Q: What is the target, and what is its site like?

A: It is a metal-binding protein from Limimaricola, or possibly one domain of it. The site spans helices and loops, mixing charged and small nonpolar residues. All structures and outcomes here come from computation rather than measurement.

Q: The target sequence is: MDCITICATCAAPGEAPEGAVLAEALREGLSDGVVVRLVDCLNVCHSPVALSIRGAGKTAYLFAGVDPATQAAEIRKLADLYAEAPGGEITDARPLGRLRHGLIGRIPAG

The starting antibody Fv, numbered sequentially along each chain, is: VH: QVQLVQSGAEVKKPGASVKVSCKASGYTFKKHPLHWVRQAPGQGLEWMGYIWPKVSHAKYNEKFRGKATMTSDTSASTAYMELSSLRSDDTAVYYCARFAHDEDELDYWGQGTTVTVSS VL: DIVMTQSPSTLSASVGDRVTITCKASQDVSEFVAWYQQKPGKAPKLLISDATNLQSGVPSRFSGSGSGTEFTLTISSLQPDDFATYFCQQDLNLPFTFGQGTKLEIK

Co-folded model of the target and the binder:
């Protein structure tokens, strides 16, 4: 079971948080092996929307600056590539389009 | 076939408001964000923001926050943009354009709505 | 905001000529540049996505190249229908931003 975790509370100055918008946008189009959850903070509040993807025994990835309307399809592609990649190790990020420019953290499996 | 048909030209006085409509057909309206782009006379194109009907979410270029309000009516397959407190420098052609999620670009555009604010 | 700067601002050419329009981004935008054609009184028409991908229904005489900060639109043999204004646009980050335009005129 892979998990996409989205920060629910971070927002650009003068804007409402967009994490729940992104989570709702992802409600459809993900495989059954992927769950989406909201949390209060991923400690990247200056660059909303922040999200991570992780699975048991796999590398975790952290992204920031994600826009719900223009990047939801890229997040679905991320989930597919992550599920197919041995150990969650994505070696070719070009299919992620603009999302690859939002990568701010990679946490190897223990 | 994808079509975006916008409301007709408007002439307004300073201080008024205007609401431009963009009626979509030929695709599932709520699946695609509709973006708004303006073009002042003799000038280039300027992105204003979008409305995404699926999640009832609007996002604005900071330059137009408070000036523009973007909404949609899914039952009518129509997006709207209202401009408030009009000034002469709001005179422009306003376009709606569809965002193609899988291609990450504005693939179909409306014909444009000319808004003229007389001094 | 990412600034897109086009050159030249105006280009005079004849039917059959090969023309090149250049667009420079103020920062690295990878391949995330689109090109549009706009005729007077009409909406922009998407020609090229992701710097090089020709849109369906666009004549093969149009091509795009570049990555990073410099991008080029080329028309290999001008036709009468090609006299228009051309815009580049970055779509890496919001707000999306456009070049100021290149007006391609008949000589």
């Amino acid at each position: 079971m892979d998990c996409i975790t989205i920060c629910a509370t971070c927002a650009a100055p003068g804007e409402a948080p967009e994490g729940a918008v992104l989570a709702e946008a992802l409600r459809e189009g993900l495989s059954d092996g992927v769950v989406v959850r909201l949390v209060d903070c991923l400690n990247v509040c200056h660059s909303p929307v922040a999200l991570s993807i992780r699975g048991a025994g796999k590398t975790a990835y952290l992204f920031a600056g994600v826009d719900p309307a223009t990047q939801a399809a890229e997040i679905r592609k991320l989930a597919d590539l992550y599920a197919e990649a041995p150990g969650g190790e994505i070696t070719d990020a070009r299919p992620l389009g603009r999302l690859r420019h939002g990568l701010i953290g990679r946490i190897p499996a223990g | 076939q994808v079509q975006l048909v916008q409301s007709g030209a408007e002439v307004k006085k300073p201080g008024a408001s205007v609401k431009v409509s963009c009626k979509a057909s030929g695709y599932t309206f709520k699946k695609h964000p509709l973006h708004w782009v303006r073009q002042a006379p003799g000038q280039g194109l300027e992105w204003m923001g979008y409305i995404w009907p699926k999640v009832s979410h609007a996002k604005y270029n900071e330059k137009f926050r408070g000036k523009a309000t973007m909404t949609s009516d899914t039952s009518a397959s129509t997006a709207y943009m209202e401009l408030s407190s009009l000034r002469s420098d709001d005179t422009a052609v306003y376009y709606c354009a569809r965002f193609a999620h899988d291609e990450d670009e504005l693939d179909y555009w409306g014909q444009g709505t000319t808004v003229t604010v007389s001094s | 905001d990412i600034v897109m700067t086009q050159s030249p601002s105006t280009l005079s050419a004849s039917v059959g000529d090969r023309v090149t329009i250049t667009c420079k981004a103020s920062q690295d935008v990878s391949e995330f540049v689109a090109w549009y054609q706009q005729k007077p009184g009409k909406a922009p028409k998407l020609l090229i996505s992701d710097a090089t991908n020709l849109q369906s229904g666009v004549p093969s005489r149009f091509s795009g190249s570049g990555s990073g900060t410099e991008f080029t639109l080329t028309i290999s043999s001008l036709q009468p229908d090609d006299f228009a204004t051309y815009f580049c646009q970055q779509d890496l980050n919001l707000p999306f931003t456009f070049g100021q335009g290149t007006k391609l005129e008949i000589k």

Each variant is compared with the template, the best design so far. What happens with light E to D at position 31 and L to V at position 92?

A: Predicted binding is much weaker. In the template, light E31 forms a salt bridge with target R100, and light L92 rests against target R98 and H101. The shorter replacements may not reach, though the variant has no reliable placement to confirm this.

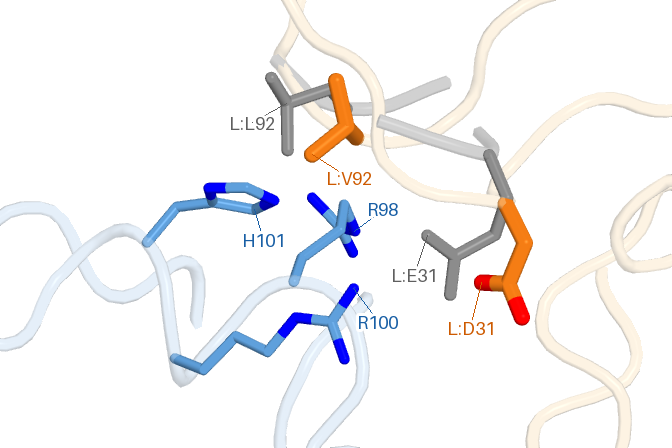
Light positions 31 (E to D) and 92 (L to V), old side chains gray and new orange, with target R98, R100 and H101 in blue. Dashes in these pictures mark polar contacts in a single prediction; a bond that most other predictions lack is treated as absent in the text.

Q: And heavy V to T at position 55?

A: Predicted affinity decreases sharply. This CDR-H2 valine lies against the target's helical V21, E24 and A25. Threonine's hydroxyl may be costly in these surroundings, but its contacts are uncertain.

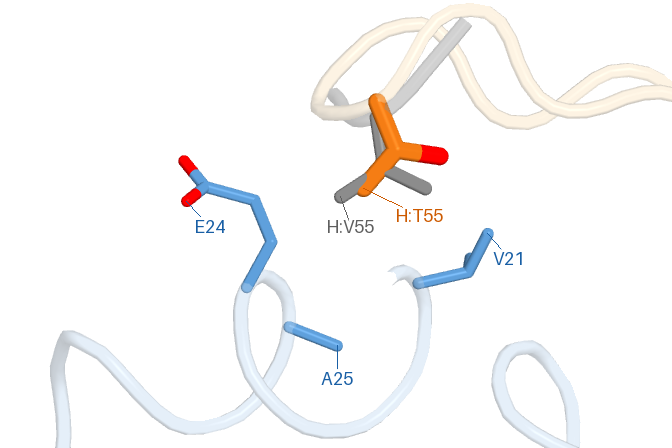
Heavy V to T at position 55, with target V21, E24 and A25.

Q: What if that change accompanies heavy D to G at position 104?

A: Predicted binding is again far weaker, with no dependable pose. Glycine cannot keep heavy D104's salt bridge to target R98, but the threonine alone could explain the decline.

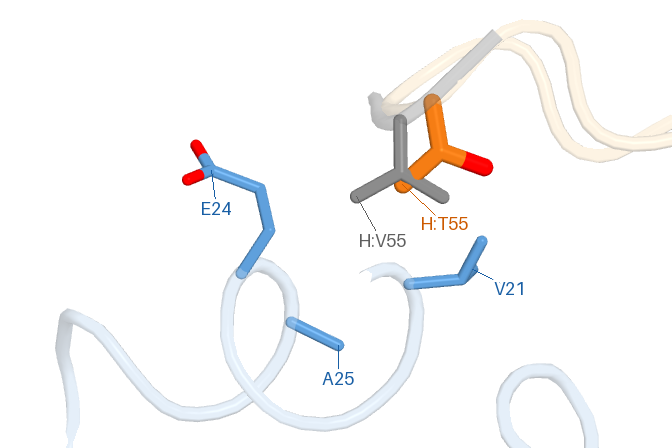
Heavy V to T at position 55, beside target V21, E24 and A25.

Q: How about heavy K to R at position 54 with light L to I at position 94?

A: There is a large decrease in predicted affinity. Heavy K54 hydrogen-bonds to target A25's backbone, and light L94 touches target D67. Both changes preserve chemistry while altering shape, and the uncertain structure implicates neither specifically.

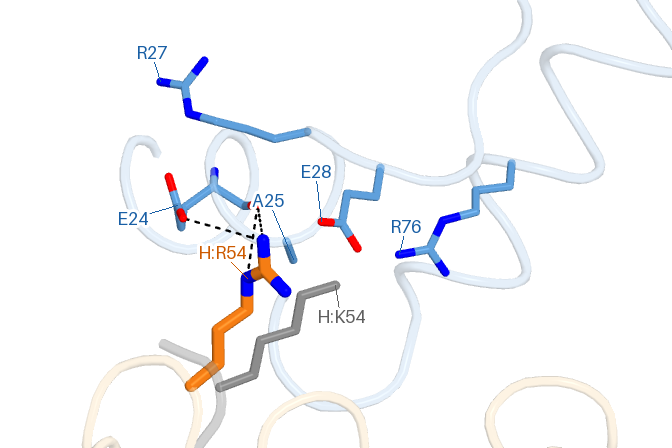
Heavy K to R at position 54, with target A25, E28 and R76.

Q: Heavy V to K at position 55 with light F to Y at position 32?

A: Binding is predicted to be much weaker. Lysine brings charge to the contact with target V21, while tyrosine adds a hydroxyl to a ring lying against target G97, R98 and R100. Either could interfere; no clear arrangement emerges.

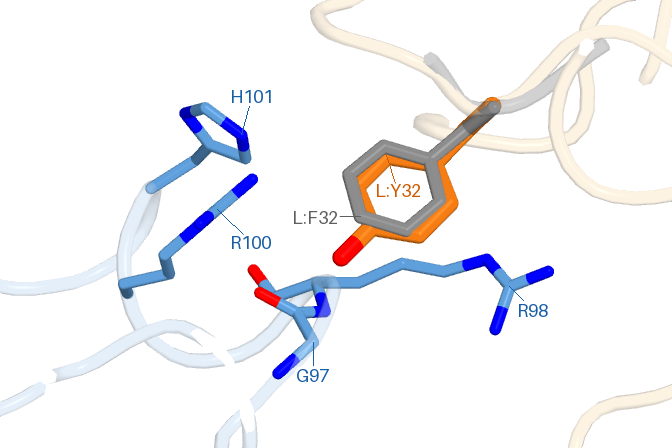
Light F to Y at position 32, with target G97, R98 and R100.

Q: What about heavy H to L at position 101 and light L to D at position 94?

A: Predicted affinity decreases greatly, and placement is unreliable. Leucine cannot reproduce the histidine's hydrogen bond to target A69's backbone, and aspartate may repel target D67.

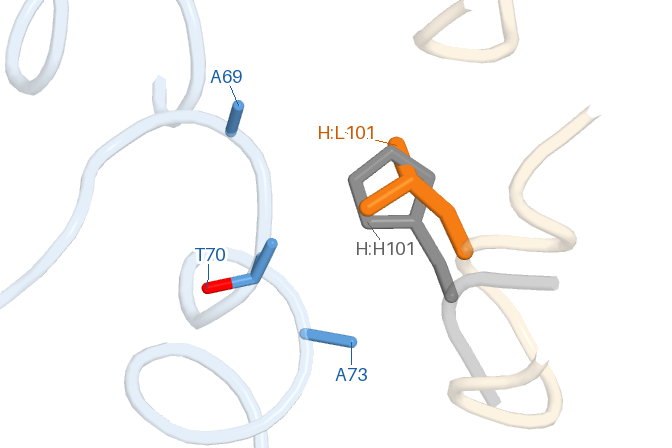
Heavy H to L at position 101, with target A69, T70 and A73.

Q: And heavy W to D at position 52 with V to T at position 55?

A: Predicted binding is stronger, making this the template. Heavy W52 covers target A25, P68 and A69, whereas aspartate touches only A69; threonine keeps valine's partners. Heavy K54 gains a salt bridge to target E28 and packing against A25, and heavy Y50 reaches target T70, though heavy H101's hydrogen bond and some packing elsewhere disappear.

Since threonine alone fares poorly, the change at heavy position 52 makes the difference, perhaps by letting the loop settle differently without the bulky ring.

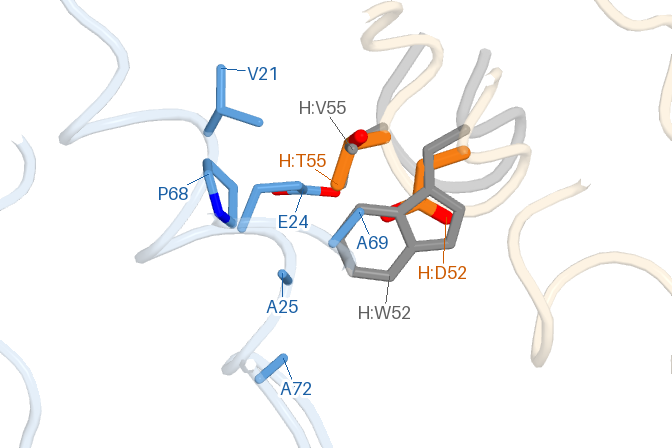
Heavy positions 52 (W to D) and 55 (V to T), with target V21, A25, P68 and A69.

Q: What follows from heavy K to Q at position 54 and E to T at position 105?

A: Predicted affinity increases, and both changes carry forward. Glutamine trades lysine's bridge to target E28 for a hydrogen bond to A25's backbone, and removes a positive charge near target R76. Less repulsion may help. Heavy position 105 makes no consistent contact either way, but could contribute indirectly.

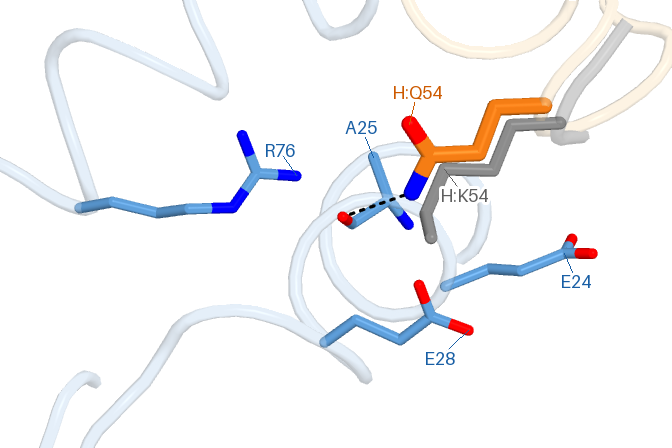
Heavy K to Q at position 54, with target A25, E28 and R76.

Q: And heavy D to G at position 104, alone?

A: Predicted binding is stronger, so glycine joins the template. The CDR-H3 aspartate bridges to target R98 but also sits near target E74. Glycine only grazes R98, and heavy Q54's hydrogen bond and heavy Y50's contact with target T70 are lost. Relieving repulsion from E74 plausibly outweighs those losses.

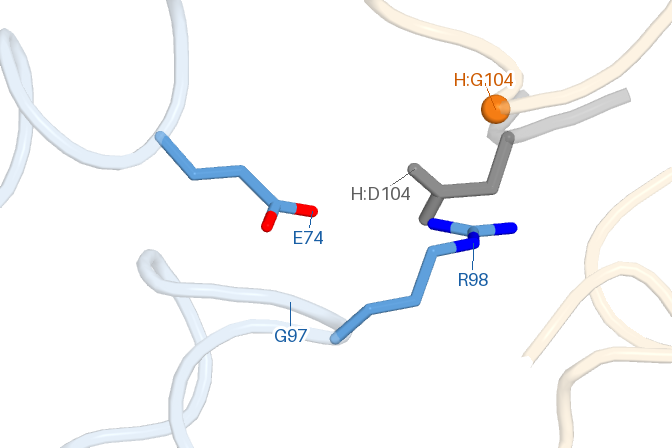
Heavy D to G at position 104, with target E74, G97 and R98.

Q: Heavy D to S at position 52 with light L to Y at position 92?

A: That pair makes predicted binding far weaker. Serine may alter the contact with target A69, and tyrosine may crowd target R98 and H101, but the modelled complex is too uncertain to tell.

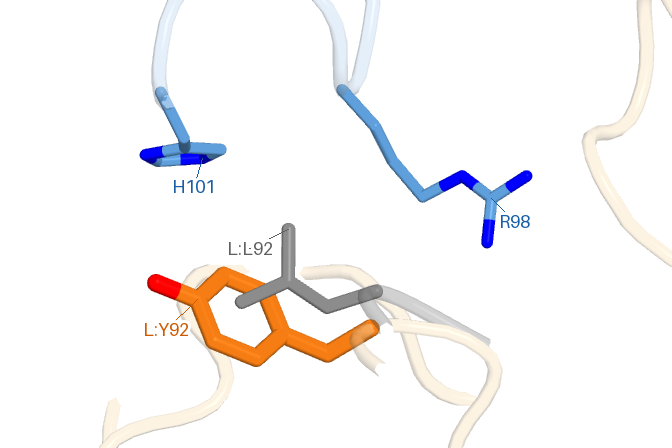
Light L to Y at position 92, with target R98 and H101.

Q: How about heavy F to I at position 99 and light L to E at position 92?

A: Predicted affinity decreases steeply. Isoleucine scarcely reaches target T70, which phenylalanine presses against. Glutamate adds a hydrogen bond to target H101 but loses leucine's packing against target R98, and heavy H101 leaves target A73. The new bond apparently cannot replace that packing.

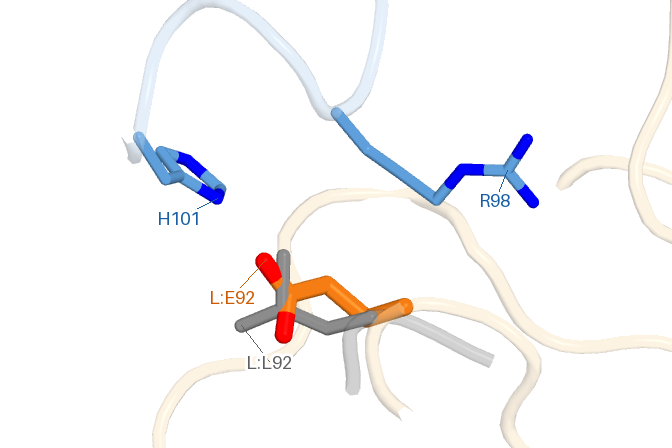
Light L to E at position 92, with target R98 and H101.

Q: What does heavy Y to Q at position 50 do?

A: It makes predicted binding much weaker, with no trustworthy pose. Tyrosine hydrogen-bonds to target D67 and lies against D67 and A69. Glutamine probably lacks the reach and flat surface to do both.

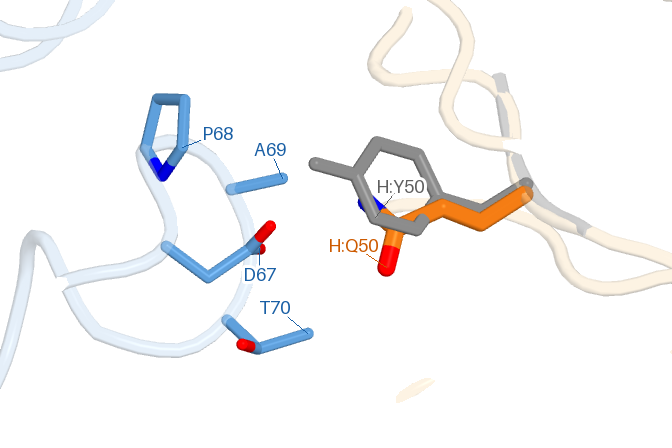
Heavy Y to Q at position 50, overlaid on the template's pose, with target D67 and A69.

Q: And heavy H to L at position 35 with light F to W at position 32?

A: A large decrease in predicted affinity follows. Leucine loses histidine's faint contact with target T70. Tryptophan exchanges target R100 for packing and a hydrogen bond with target H101, while light S30 loses its own bond there. Heavy D102 gains packing, but heavy Y50 and light L92 lose some, suggesting disturbed neighbours.

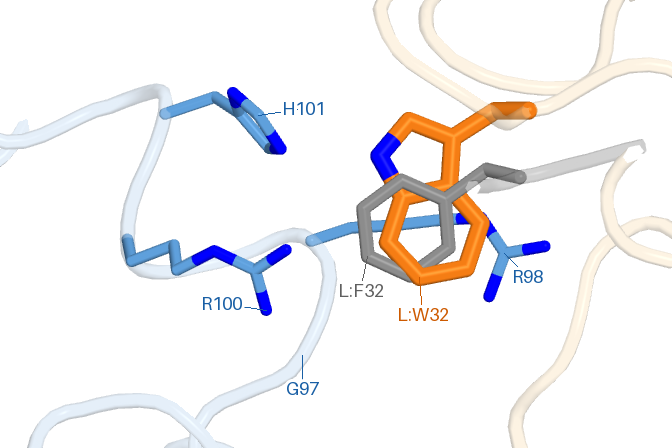
Light F to W at position 32, with target G97, R98, R100 and H101.

Q: Heavy Y to F at position 50 with light L to I at position 92?

A: Predicted binding is far weaker, and the new contacts are unresolved. Phenylalanine lacks the hydroxyl for bonding to target D67, and isoleucine's branching may fit target R98 and H101 poorly.

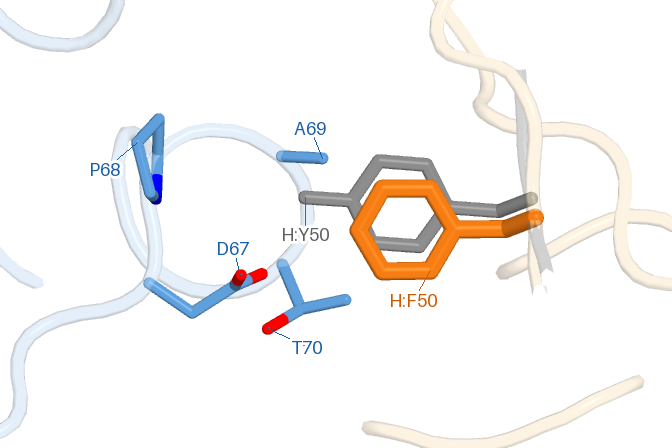
Heavy Y to F at position 50, with target D67 and A69.

Q: What about heavy Y to E at position 50 and Q to R at position 54?

A: Affinity is predicted to decrease greatly. Glutamate may repel tyrosine's partner, target D67. Arginine replaces a glutamine that only brushes target E24 and A25, possibly restoring repulsion from target R76. No settled pose distinguishes these explanations.

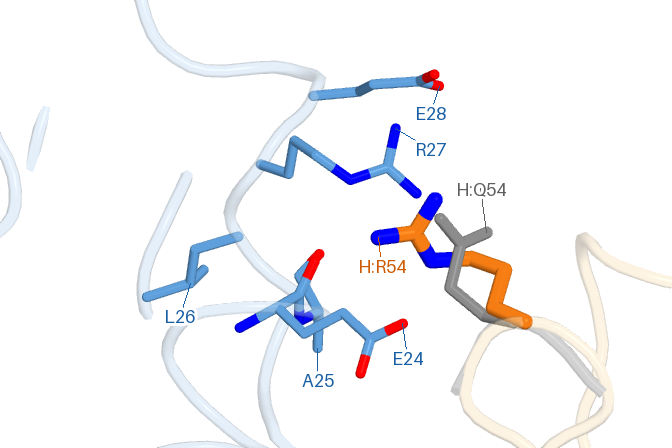
Heavy Q to R at position 54, overlaid on the template's pose, with target E24, A25 and E28.

Q: And heavy E to D at position 103?

A: Predicted binding is essentially unchanged, so the template stays. Both residues hydrogen-bond to target R98 through their backbone, which may explain why side-chain length matters little.

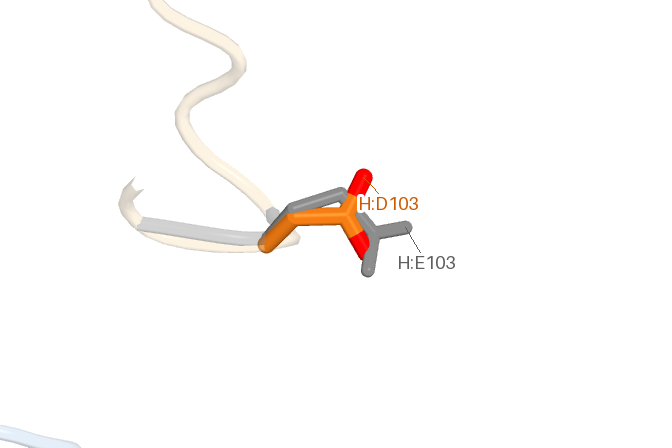
Heavy E to D at position 103, with no target residue near enough to draw.

Q: Which design is best overall?

A: The one carrying heavy D52, Q54, T55, G104 and T105, with the light chain unchanged. Its interface is confidently modelled, and predicted binding is much stronger than at the start.

Its sequence is: VH: QVQLVQSGAEVKKPGASVKVSCKASGYTFKKHPLHWVRQAPGQGLEWMGYIDPQTSHAKYNEKFRGKATMTSDTSASTAYMELSSLRSDDTAVYYCARFAHDEGTLDYWGQGTTVTVSS VL: DIVMTQSPSTLSASVGDRVTITCKASQDVSEFVAWYQQKPGKAPKLLISDATNLQSGVPSRFSGSGSGTEFTLTISSLQPDDFATYFCQQDLNLPFTFGQGTKLEIK

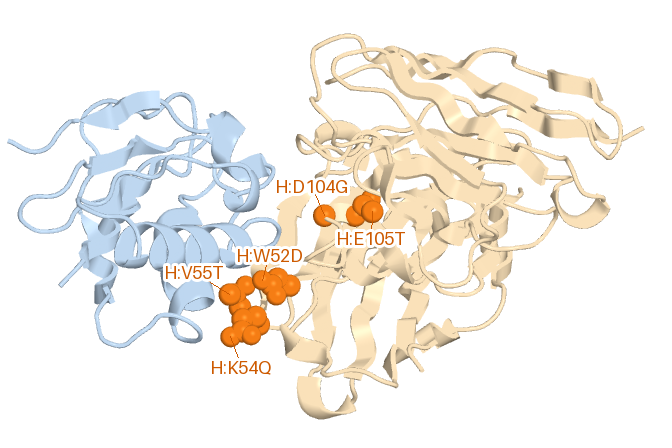
The final complex, target pale blue and binder pale orange, with changed side chains as orange spheres.

Q: What does this target want from a binder?

A: Against the target's D67–T70 loop, the predictions favor a ring with a hydroxyl at heavy 50, supported by aromatic heavy F99 and positive heavy K59. Beside the target's E18–A25 helix, they favor hydrogen-bonding heavy H57 and compact heavy T55, the latter only together with heavy D52. Around target R98, R100 and H101, the best design keeps acidic light E31, D50 and D91 for salt bridges, and nonpolar light F32 and L92 for packing.

The predictions also favor avoiding like charges, with glycine at heavy 104 and, less certainly, a neutral residue at heavy 54. They disfavor replacing heavy Y50, and probably light F32, L92 or L94, although those light positions change only in paired variants.